An asparagine flanked by leucines and glutamates sits in the middle of a helical face of the target, an archaeal protein annotated as photosystem I assembly protein Ycf3. The binder modelled against this face is an antibody Fv. None of the designs described here has been made or assayed, and their structures and binding outcomes are all predictions.

Target sequence: MNNKEKVLLHKGMDKVKRMEFLDALEIFERVLTMNPQIPDAWNNKGVALFRLGRPEEALECYARAQEIEPENLDALRNRAFVLRSLGRMEEALETYDTVLQKGGDAIDLESTAFVLTALGRLEEAINCLLLARDKAPLDRFETEIEQLKGMIEQKRSEADSVPGESSADEENSEGKE

Starting Fv: VH: QVQLVQSGAEVKKPGSSVKVSCKASGGSFKNSSISWVRQAPGQGLEWMGWIIAYLDLTNYAQKFQGRVIITADESSNTAYMELNSLKSEDTAVYYCAKSNYHNYYPPKGSGYEYKIIWGQGTMVTVSS VL: DIVLTQTPLSLPVSLGDQASISCRSSQSIVQSRGFNSLHWYLQKPGQSPKLLIYKISNRASGVPDRFSGSGSGTDFTLKISRVEAEDLGVYFCSQTDSSFILTFGAGTKLELK

The two are predicted to dock like this:
């Protein structure tokens, strides 16, 4: 990457930081016309496109960034987030699984738990949050774990209900003290 | 390194209850689920239920729902399975098995291996 | 409920033979990732089960490379390239699903002719 390409790339990235996405997109298109092998330009073009309401084009940009730099997780994380926003949860899960196999962090595990929760796979979601807490003991993970435990317990209580009976009461955990 | 040590064999009468213990030595139940599995003489393996001790969260096989109670005491690293209203068909070896939830999402380059550790089994004989 | 069907139920062999044991699931097991996968155990007389193969094809620590697992969908196979005396016993396939529920096949007894 030559100095002219570096200067334009940083100018486009500054536009993204300022939330000037149309200007950023134009700059990244110029950078990629000069050199189509710049993964940061593809990734940031995708970010601008997503913020401009063009998510399918953003996904294509992230695919190009990942082809050029397979070990950079940012394009995969961005792809997964766009897929989540489109409700394509199985594809988002596959994308996060790839991130985790390549050495994802606690935030990636938390994101995976969100997707699993949306898919109704609650026990796996708790598992991901327990792993996230082990990697980085953030207080919010304990809150998220407790919320998921409550969801599992409520789902079991509803499954045990006799047909035709109505219960408005909050179900206790089976547990115990 | 981690071992699961179960309580000794028991002889019970029909209609009574049994409570089998499973103690982890050299480790803890943190980050683990504990399953209970039984095997009648000459028969296969039958899952009864599991507990995630840290969360006090249980799940029971439908066949045993209402007769089995699985508990854990984190302070002693001991899990328990209580089976009520015993019948002769409940004569079996009862196993506990510990599974770590790192088994699903191992860190890249960690050398992590899927692990499940079984207790030695507890023979429960139900006879008049 | 998932049913795992093992064939054969009894497999007589001579030492040094190749052995092949099949496990068929009543429902498709999609991928080895996560908890929803297929595993193989060996149980010797008077012992608890011992994990041999996890997630379809991965050998557990200390398991010799004469053991291999394969399969996809509903059909899975355990192979032993050259049977040794220590390999005799009952082999179980097992599934752990996404709710951590365990299902077991009925077992295949590997025994001397």
């Amino acid at each position: 990457m030559n100095n002219k390409e570096k200067v334009l790339l940083h100018k486009g990235m500054d536009k993204v930081k300022r939330m000037e996405f149309l200007d950023a997109l134009e700059i990244f298109e110029r950078v990629l016309t000069m050199n189509p092998q710049i993964p940061d330009a593809w990734n940031n073009k995708g970010v601008a496109l997503f913020r401009l309401g063009r998510p399918e084009e953003a996904l294509e940009c992230y695919a190009r960034a990942q082809e050029i730099e397979p070990e950079n997780l940012d394009a995969l994380r961005n792809r997964a987030f766009v897929l989540r926003s489109l409700g394509r949860m199985e594809e988002a899960l596959e994308t996060y699984d790839t991130v985790l196999q390549k050495g994802g962090d606690a935030i990636d595990l938390e994101s995976t738990a969100f997707v699993l929760t949306a898919l109704g796979r609650l026990e796996e979601a708790i598992n991901c949050l327990l792993l996230a807490r082990d990697k980085a003991p953030l207080d919010r993970f304990e809150t998220e774990i407790e919320q998921l435990k409550g969801m599992i317990e409520q789902k079991r209580s509803e499954a045990d209900s006799v047909p035709g009976e109505s219960s408005a009461d909050e179900e206790n955990s089976e547990g115990k003290e | 390194q981690v071992q699961l040590v179960q309580s000794g064999a028991e002889v019970k009468k029909p209609g009574s209850s049994v409570k089998v213990s499973c103690k982890a030595s050299g480790g803890s139940f943190k980050n683990s689920s504990i399953s209970w599995v039984r095997q009648a003489p000459g028969q296969g393996l039958e899952w009864m239920g599991w507990i995630i001790a840290y969360l006090d969260l249980t799940n029971y096989a439908q066949k045993f729902q209402g007769r089995v109670i699985i508990t854990a005491d984190e302070s002693s690293n001991t899990a328990y399975m209580e089976l009520n209203s015993l019948k002769s068909e409940d004569t079996a070896v009862y196993y506990c098995a510990k599974s770590n939830y790192h088994n699903y999402y191992p860190p890249k380059g960690s050398g992590y291996e899927y692990k499940i550790i079984w207790g030695q089994g507890t023979m429960v004989t139900v006879s008049s | 409920d998932i049913v795992l069907t093992q064939t054969p139920l009894s497999l007589p062999v001579s030492l040094g033979d190749q052995a092949s044991i099949s496990c068929r699931s009543s429902q498709s097991i999609v991928q080895s990732r996560g908890f929803n996968s297929l595993h193989w155990y060996l149980q010797k007389p008077g012992q608890s089960p011992k994990l041999l193969i996890y997630k379809i094809s991965n050998r557990a620590s200390g398991v010799p490379d004469r053991f291999s697992g394969s399969g996809s969908g509903t059909d899975f196979t355990l192979k032993i390239s050259r049977v040794e005396a220590e390999d005799l016993g009952v082999y179980f396939c097992s599934q752990t699903d996404s709710s951590f529920i365990l299902t077991f096949g009925a077992g295949t007894k590997l025994e001397l002719k």

Numbering runs sequentially along each chain and follows no antibody scheme. Binder residues are marked heavy or light, and all others belong to the target. At the outset, heavy Tyr101 and light Phe35 and Phe100 meet that asparagine, Asn127. Heavy CDR2 lies against Ile126, Arg133 and Arg156, while light CDR1 reaches Asp97. Each variant is compared with the parent sequence, meaning the best design up to that point.

## Light position 101

Binding to the target under light I101T is predicted to be impaired. Light Ile101 makes no lasting contact with the target, and the variant cannot be placed reliably, so contacts do not explain the loss. The change is dropped.

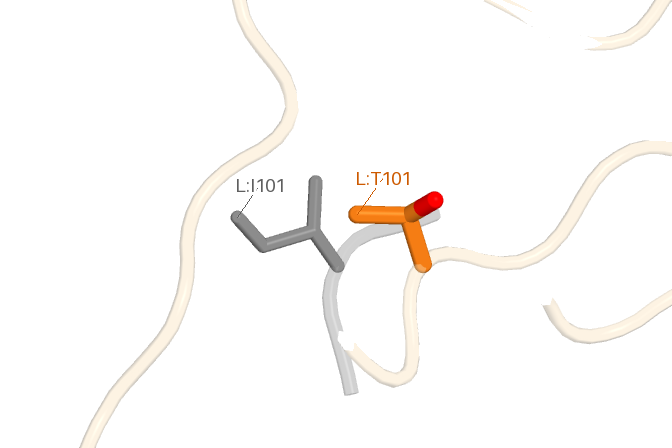
Light I101T, with no target residue near enough to draw; close-ups show old side chains in gray, new ones in orange and target residues in blue. Here and below, any dashes link polar atoms that lie close in one sampled model; the text follows the consensus of the predictions, so the two can differ.

## Heavy 104 and light 98

One would expect heavy Y104K + light S98Y to bind more weakly than the parent sequence. Beforehand, heavy Tyr104 grazes Asn127 and light Ser98 rests against Glu124. The variant has no dependable modelled position, and neither change can be blamed alone. Both are discarded.

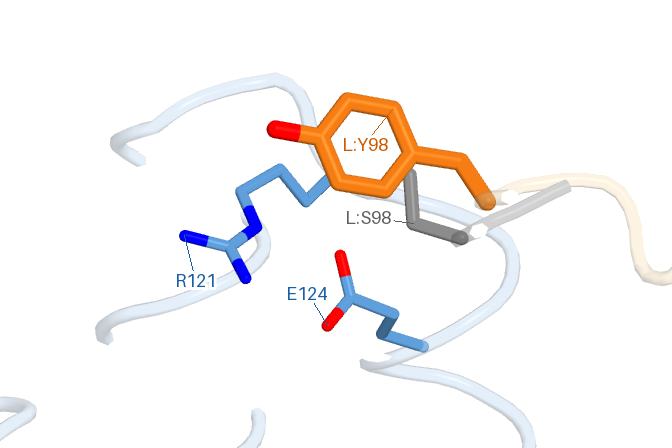
Light S98Y beside target Arg121 and Glu124.

## Heavy position 101

The heavy Y101N variant's predicted grip is far looser than before. Heavy Tyr101 covers Leu130 and Leu131 and makes a backbone hydrogen bond with Asn127, whereas asparagine yields no trustworthy complex. A short polar amide probably covers this greasy patch poorly. The parent sequence stands.

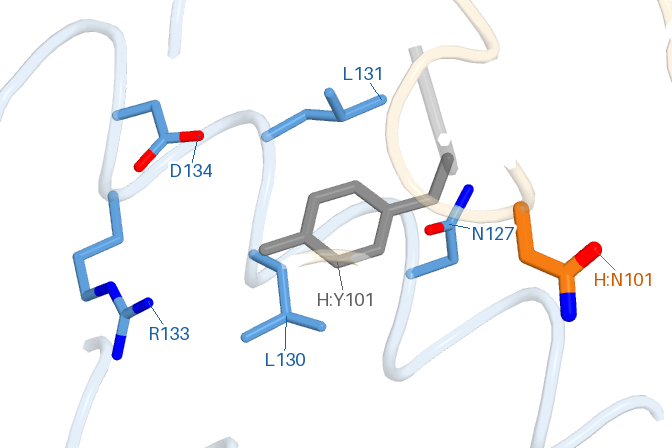
Heavy Y101N with target Asn127, Leu130 and Leu131.

## Heavy positions 31 and 54

In the presence of heavy N31Y + Y54K, computed binding appears greatly diminished. In the parent sequence, heavy Asn31 brushes Asp134, and heavy Tyr54 lies against Arg133 and hydrogen-bonds to it. The variant's placement is uncertain. Repulsion between the new lysine and Arg133 is plausible, though the added tyrosine may contribute. Neither change is kept.

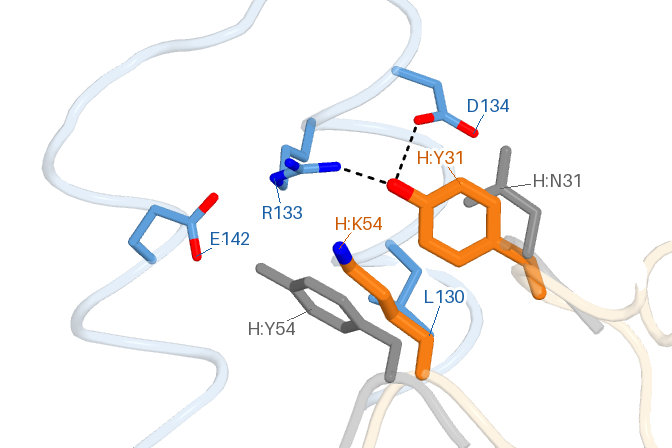
Heavy N31Y + Y54K near target Leu130, Arg133, Asp134 and Glu142.

## Heavy position 54

Once heavy Y54D is introduced, the modelled interaction strengthens. The tyrosine's hydrogen bond and packing with Arg133 give way to a salt bridge, suggesting that opposite charge serves better here than aromatic bulk. Elsewhere, heavy Lys108 gains a hydrogen bond to the backbone of Lys102. This variant becomes the parent sequence.

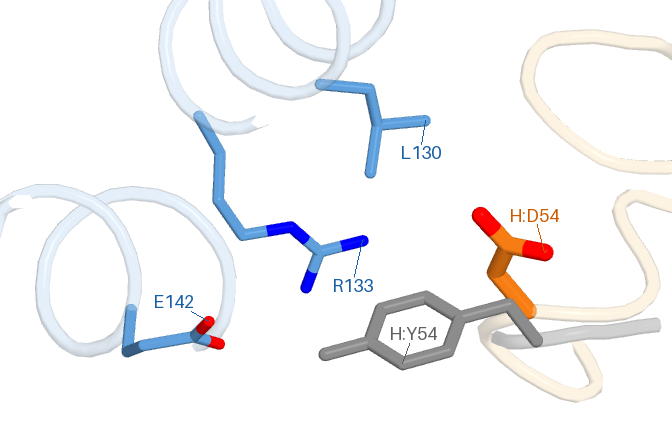
Heavy Y54D with target Leu130, Arg133 and Glu142.

## Heavy 101 and light 98

Predicted binding under heavy Y101L + light S98H is improved. Heavy Leu101 keeps the tyrosine's contacts with Asn127, Leu130 and Leu131 and restores the backbone hydrogen bond with Asn127 seen at the start. Given the earlier asparagine result, hydrophobicity seems to matter more here than a ring.

Where light Ser98 only touches Glu124, histidine, which can both donate and accept hydrogen bonds, lies against and bonds to Arg121 and Glu124. Light Phe100 also gains contact with Glu124, while heavy Lys108 loses its bond to Lys102. Both changes are carried forward, their separate shares unknown.

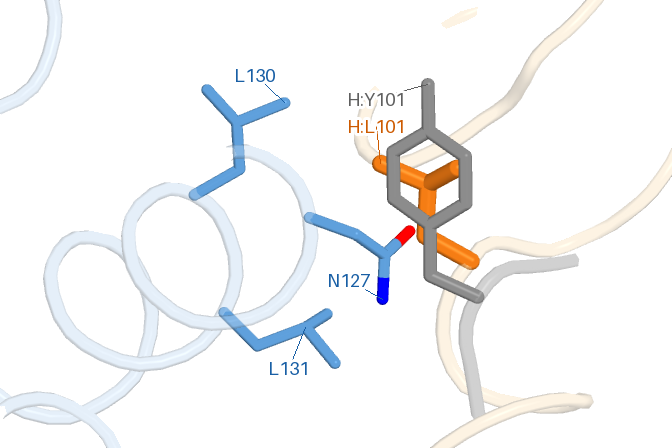
Heavy Y101L against target Asn127, Leu130 and Leu131.

## Heavy positions 55 and 100

One would expect heavy L55I + N100D to bind more tightly than the parent sequence. Heavy Ile55 repeats the leucine's contacts with Ile126, Leu130 and Ile145 and its backbone hydrogen bond with Lys149. Heavy position 100 has no persistent partner before or after. Heavy Tyr105 gains a hydrogen bond to Glu124, but contacts at the changed positions do not explain the improvement. Both changes are kept.

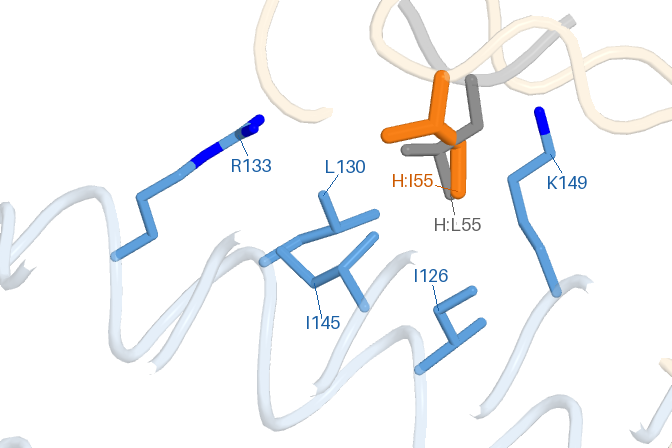
Heavy L55I among target Ile126, Leu130, Ile145 and Lys149.

## Heavy 52 and light 36

The modelled grip of heavy I52S + light N36K is looser than before. Heavy Ile52 sits against Leu130, which serine scarcely reaches, and light position 36 makes no steady contact in either form. Lost hydrophobic packing is a likely cause, although the pair does not isolate it. Both changes are dropped.

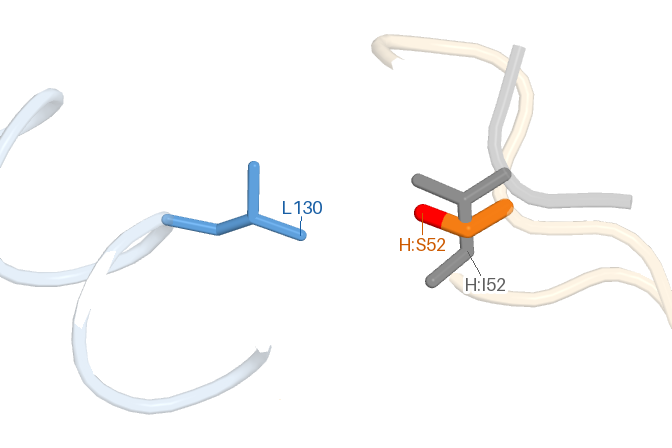
Heavy I52S beside target Leu130.

## Light positions 29 and 35

In the presence of light I29V + F35N, predicted binding appears essentially unaffected. Neither residue at light position 29 engages the target. Light Phe35 only skims Gln101, while its asparagine replacement lies against Glu124, an exchange of little apparent consequence. The parent sequence is retained.

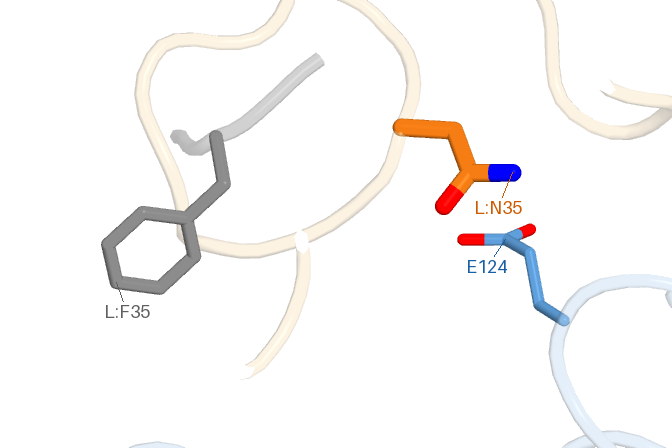
Light F35N near target Glu124, with the old binder overlaid on the new pose.

## Light position 33

Once light R33Y is introduced, the interaction is predicted to strengthen. Light Arg33 forms a salt bridge with Asp97. Tyrosine gives that up, makes a backbone hydrogen bond there, and spreads across Asp97, Leu100 and Gln101. The binder shifts, with heavy Tyr104 gaining a backbone hydrogen bond with Asn127 and heavy Tyr105 reaching Leu100 and Thr112. Broader packing apparently outweighs the ion pair. The change joins the parent sequence.

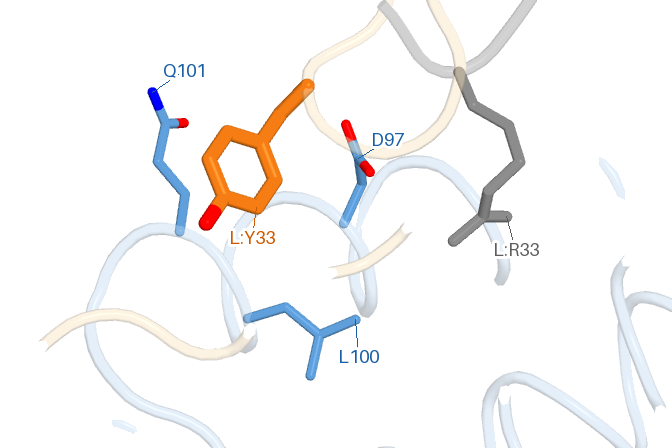
Light R33Y with target Asp97, Leu100 and Gln101, the old binder overlaid on the new pose.

## Heavy 59 and light 100

Computed binding under heavy N59T + light F100Y is severely impaired. Heavy Thr59 trades packing against Arg156 for a hydrogen bond, and light Tyr100 bonds to Asn127 but leaves Glu123. Heavy Trp50 also loses Glu123, heavy Tyr104 loses its bond with Asn127, and heavy Tyr105 exchanges Thr112 for Asn127 and Leu131. The new hydrogen bonds seem not to repay these disturbances, and the pair is discarded.

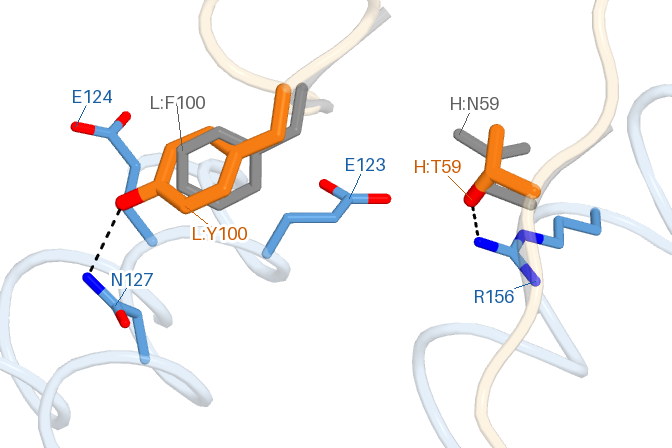
Heavy N59T + light F100Y with target Glu123, Glu124, Asn127 and Arg156.

## Heavy 102 and light 33

One would expect heavy H102T + light Y33Q to bind more weakly than the parent sequence. Heavy Thr102 hardly reaches Leu131, where the histidine rests. Light Gln33 keeps Gln101 but loses Asp97 and Leu100, and the bond between heavy Tyr104 and Asn127 disappears. Either missing ring could account for the loss, and neither change is kept.

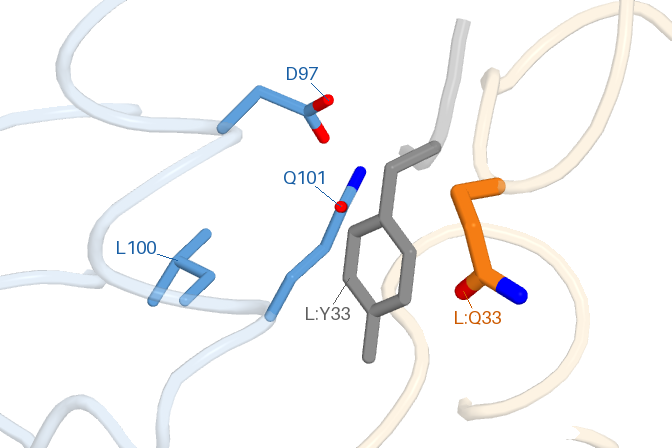
Light Y33Q with target Asp97, Leu100 and Gln101.

## Heavy positions 105 and 107

The predicted grip of heavy Y105F + P107G is looser than before. Heavy Tyr105 nestles among Leu100, Thr112, Leu116 and Cys128 and hydrogen-bonds to Glu124. Phenylalanine, lacking the hydroxyl, lies against Leu100, Leu109 and Leu131. Glycine gives up the contacts of heavy Pro107 with Leu109 and Lys135 and may slacken the loop. The binder shifts, and light Tyr33 and His98 lose packing. Either change could be responsible, and both are dropped.

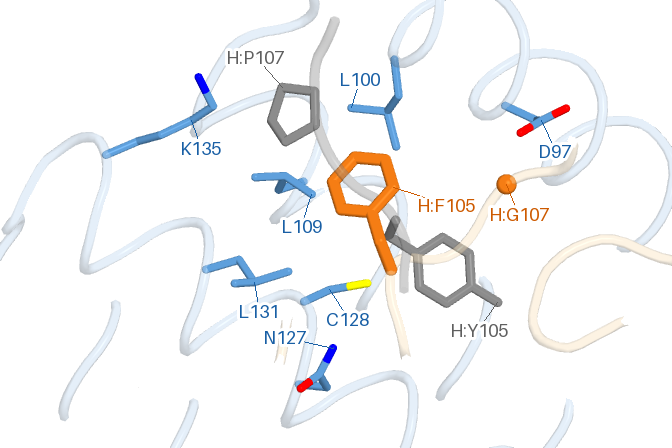
Heavy Y105F + P107G amid target Leu100, Leu109, Cys128, Leu131 and Lys135.

## Heavy 31 and light 98

In the presence of heavy N31V + light H98D, modelled binding appears diminished. Heavy Val31 still touches Asp134 but lacks the asparagine's hydrogen bond. Light Asp98 forfeits the histidine's bonds to Arg121 and Glu124 and probably repels the glutamate. The binder moves, and heavy Tyr105 loses Thr112 and Leu116. The parent sequence stands.

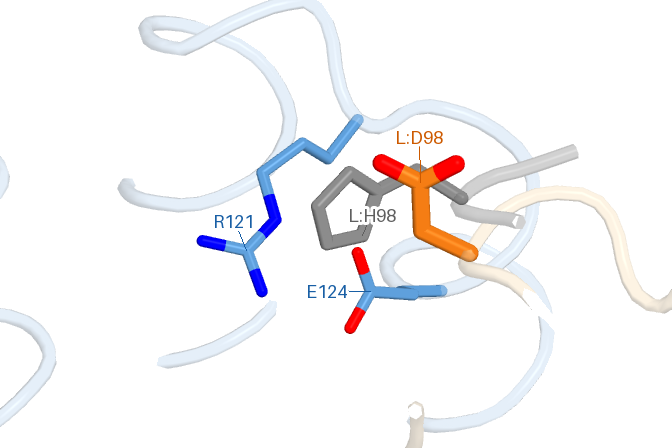
Light H98D beside target Arg121 and Glu124.

## Heavy positions 57 and 105

Once heavy L57T + Y105E is introduced, the predicted interaction weakens sharply. Heavy Leu57 lies against Ile126 and Ile152, whereas threonine makes only glancing contacts. Heavy Glu105 leaves the tyrosine's largely nonpolar niche for a salt bridge with Lys135. As the binder shifts, light Tyr33 finds new partners, but heavy Asp54 loses Arg133 and heavy Ile52 loses Leu130. The new ion pair seems poor compensation, and neither change is kept.

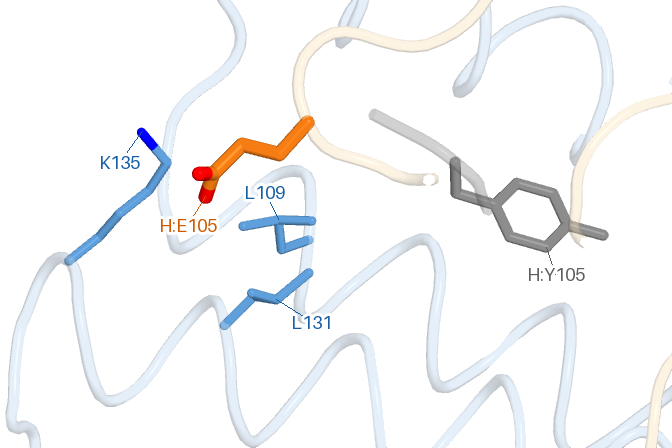
Heavy Y105E near target Leu109, Leu131 and Lys135, with the old binder overlaid on the new pose.

## What the target asks of a binder

The best design carries heavy Y54D + L55I + N100D + Y101L and light R33Y + S98H. It is predicted to bind far better than the starting Fv, with a confidently modelled interface.

Final sequence: VH: QVQLVQSGAEVKKPGSSVKVSCKASGGSFKNSSISWVRQAPGQGLEWMGWIIADIDLTNYAQKFQGRVIITADESSNTAYMELNSLKSEDTAVYYCAKSDLHNYYPPKGSGYEYKIIWGQGTMVTVSS VL: DIVLTQTPLSLPVSLGDQASISCRSSQSIVQSYGFNSLHWYLQKPGQSPKLLIYKISNRASGVPDRFSGSGSGTDFTLKISRVEAEDLGVYFCSQTDHSFILTFGAGTKLELK

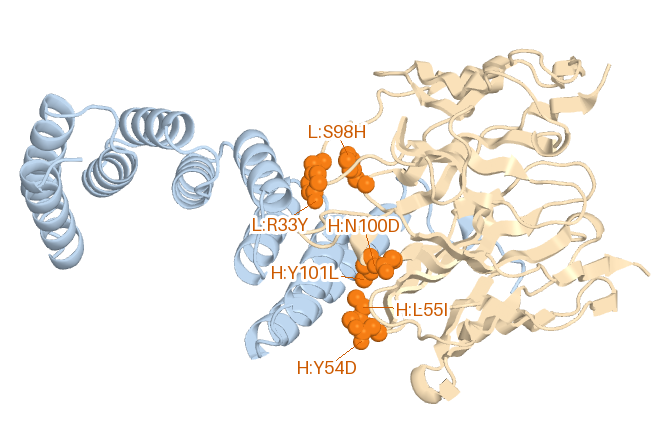
The whole final complex, with the target pale blue, the binder pale orange and side chains that differ from the start as orange spheres.

The predictions favor hydrophobic cover around target Asn127, with heavy Ile52, Ile55, Leu57 and Leu101 over the patch formed by Ile126 and Leu130, and heavy His102 on Leu131. They favor tyrosine at light 33, spanning Asp97 to Gln101. Paired changes also point to keeping heavy Tyr105, whose ring packs while its hydroxyl can bond to Glu124, along with heavy Pro107 and light Phe100.

Among the polar contacts, the predictions favor an acid at heavy 54 opposite Arg133 and, less directly, hydrogen-bonding side chains at light 98 for Arg121 and Glu124 and at heavy 31 for Asp134. They argue against like charges beside Arg133 or Glu124, small polar residues over the hydrophobic patch, and new hydrogen bonds or salt bridges that come at the cost of packing across the wider interface.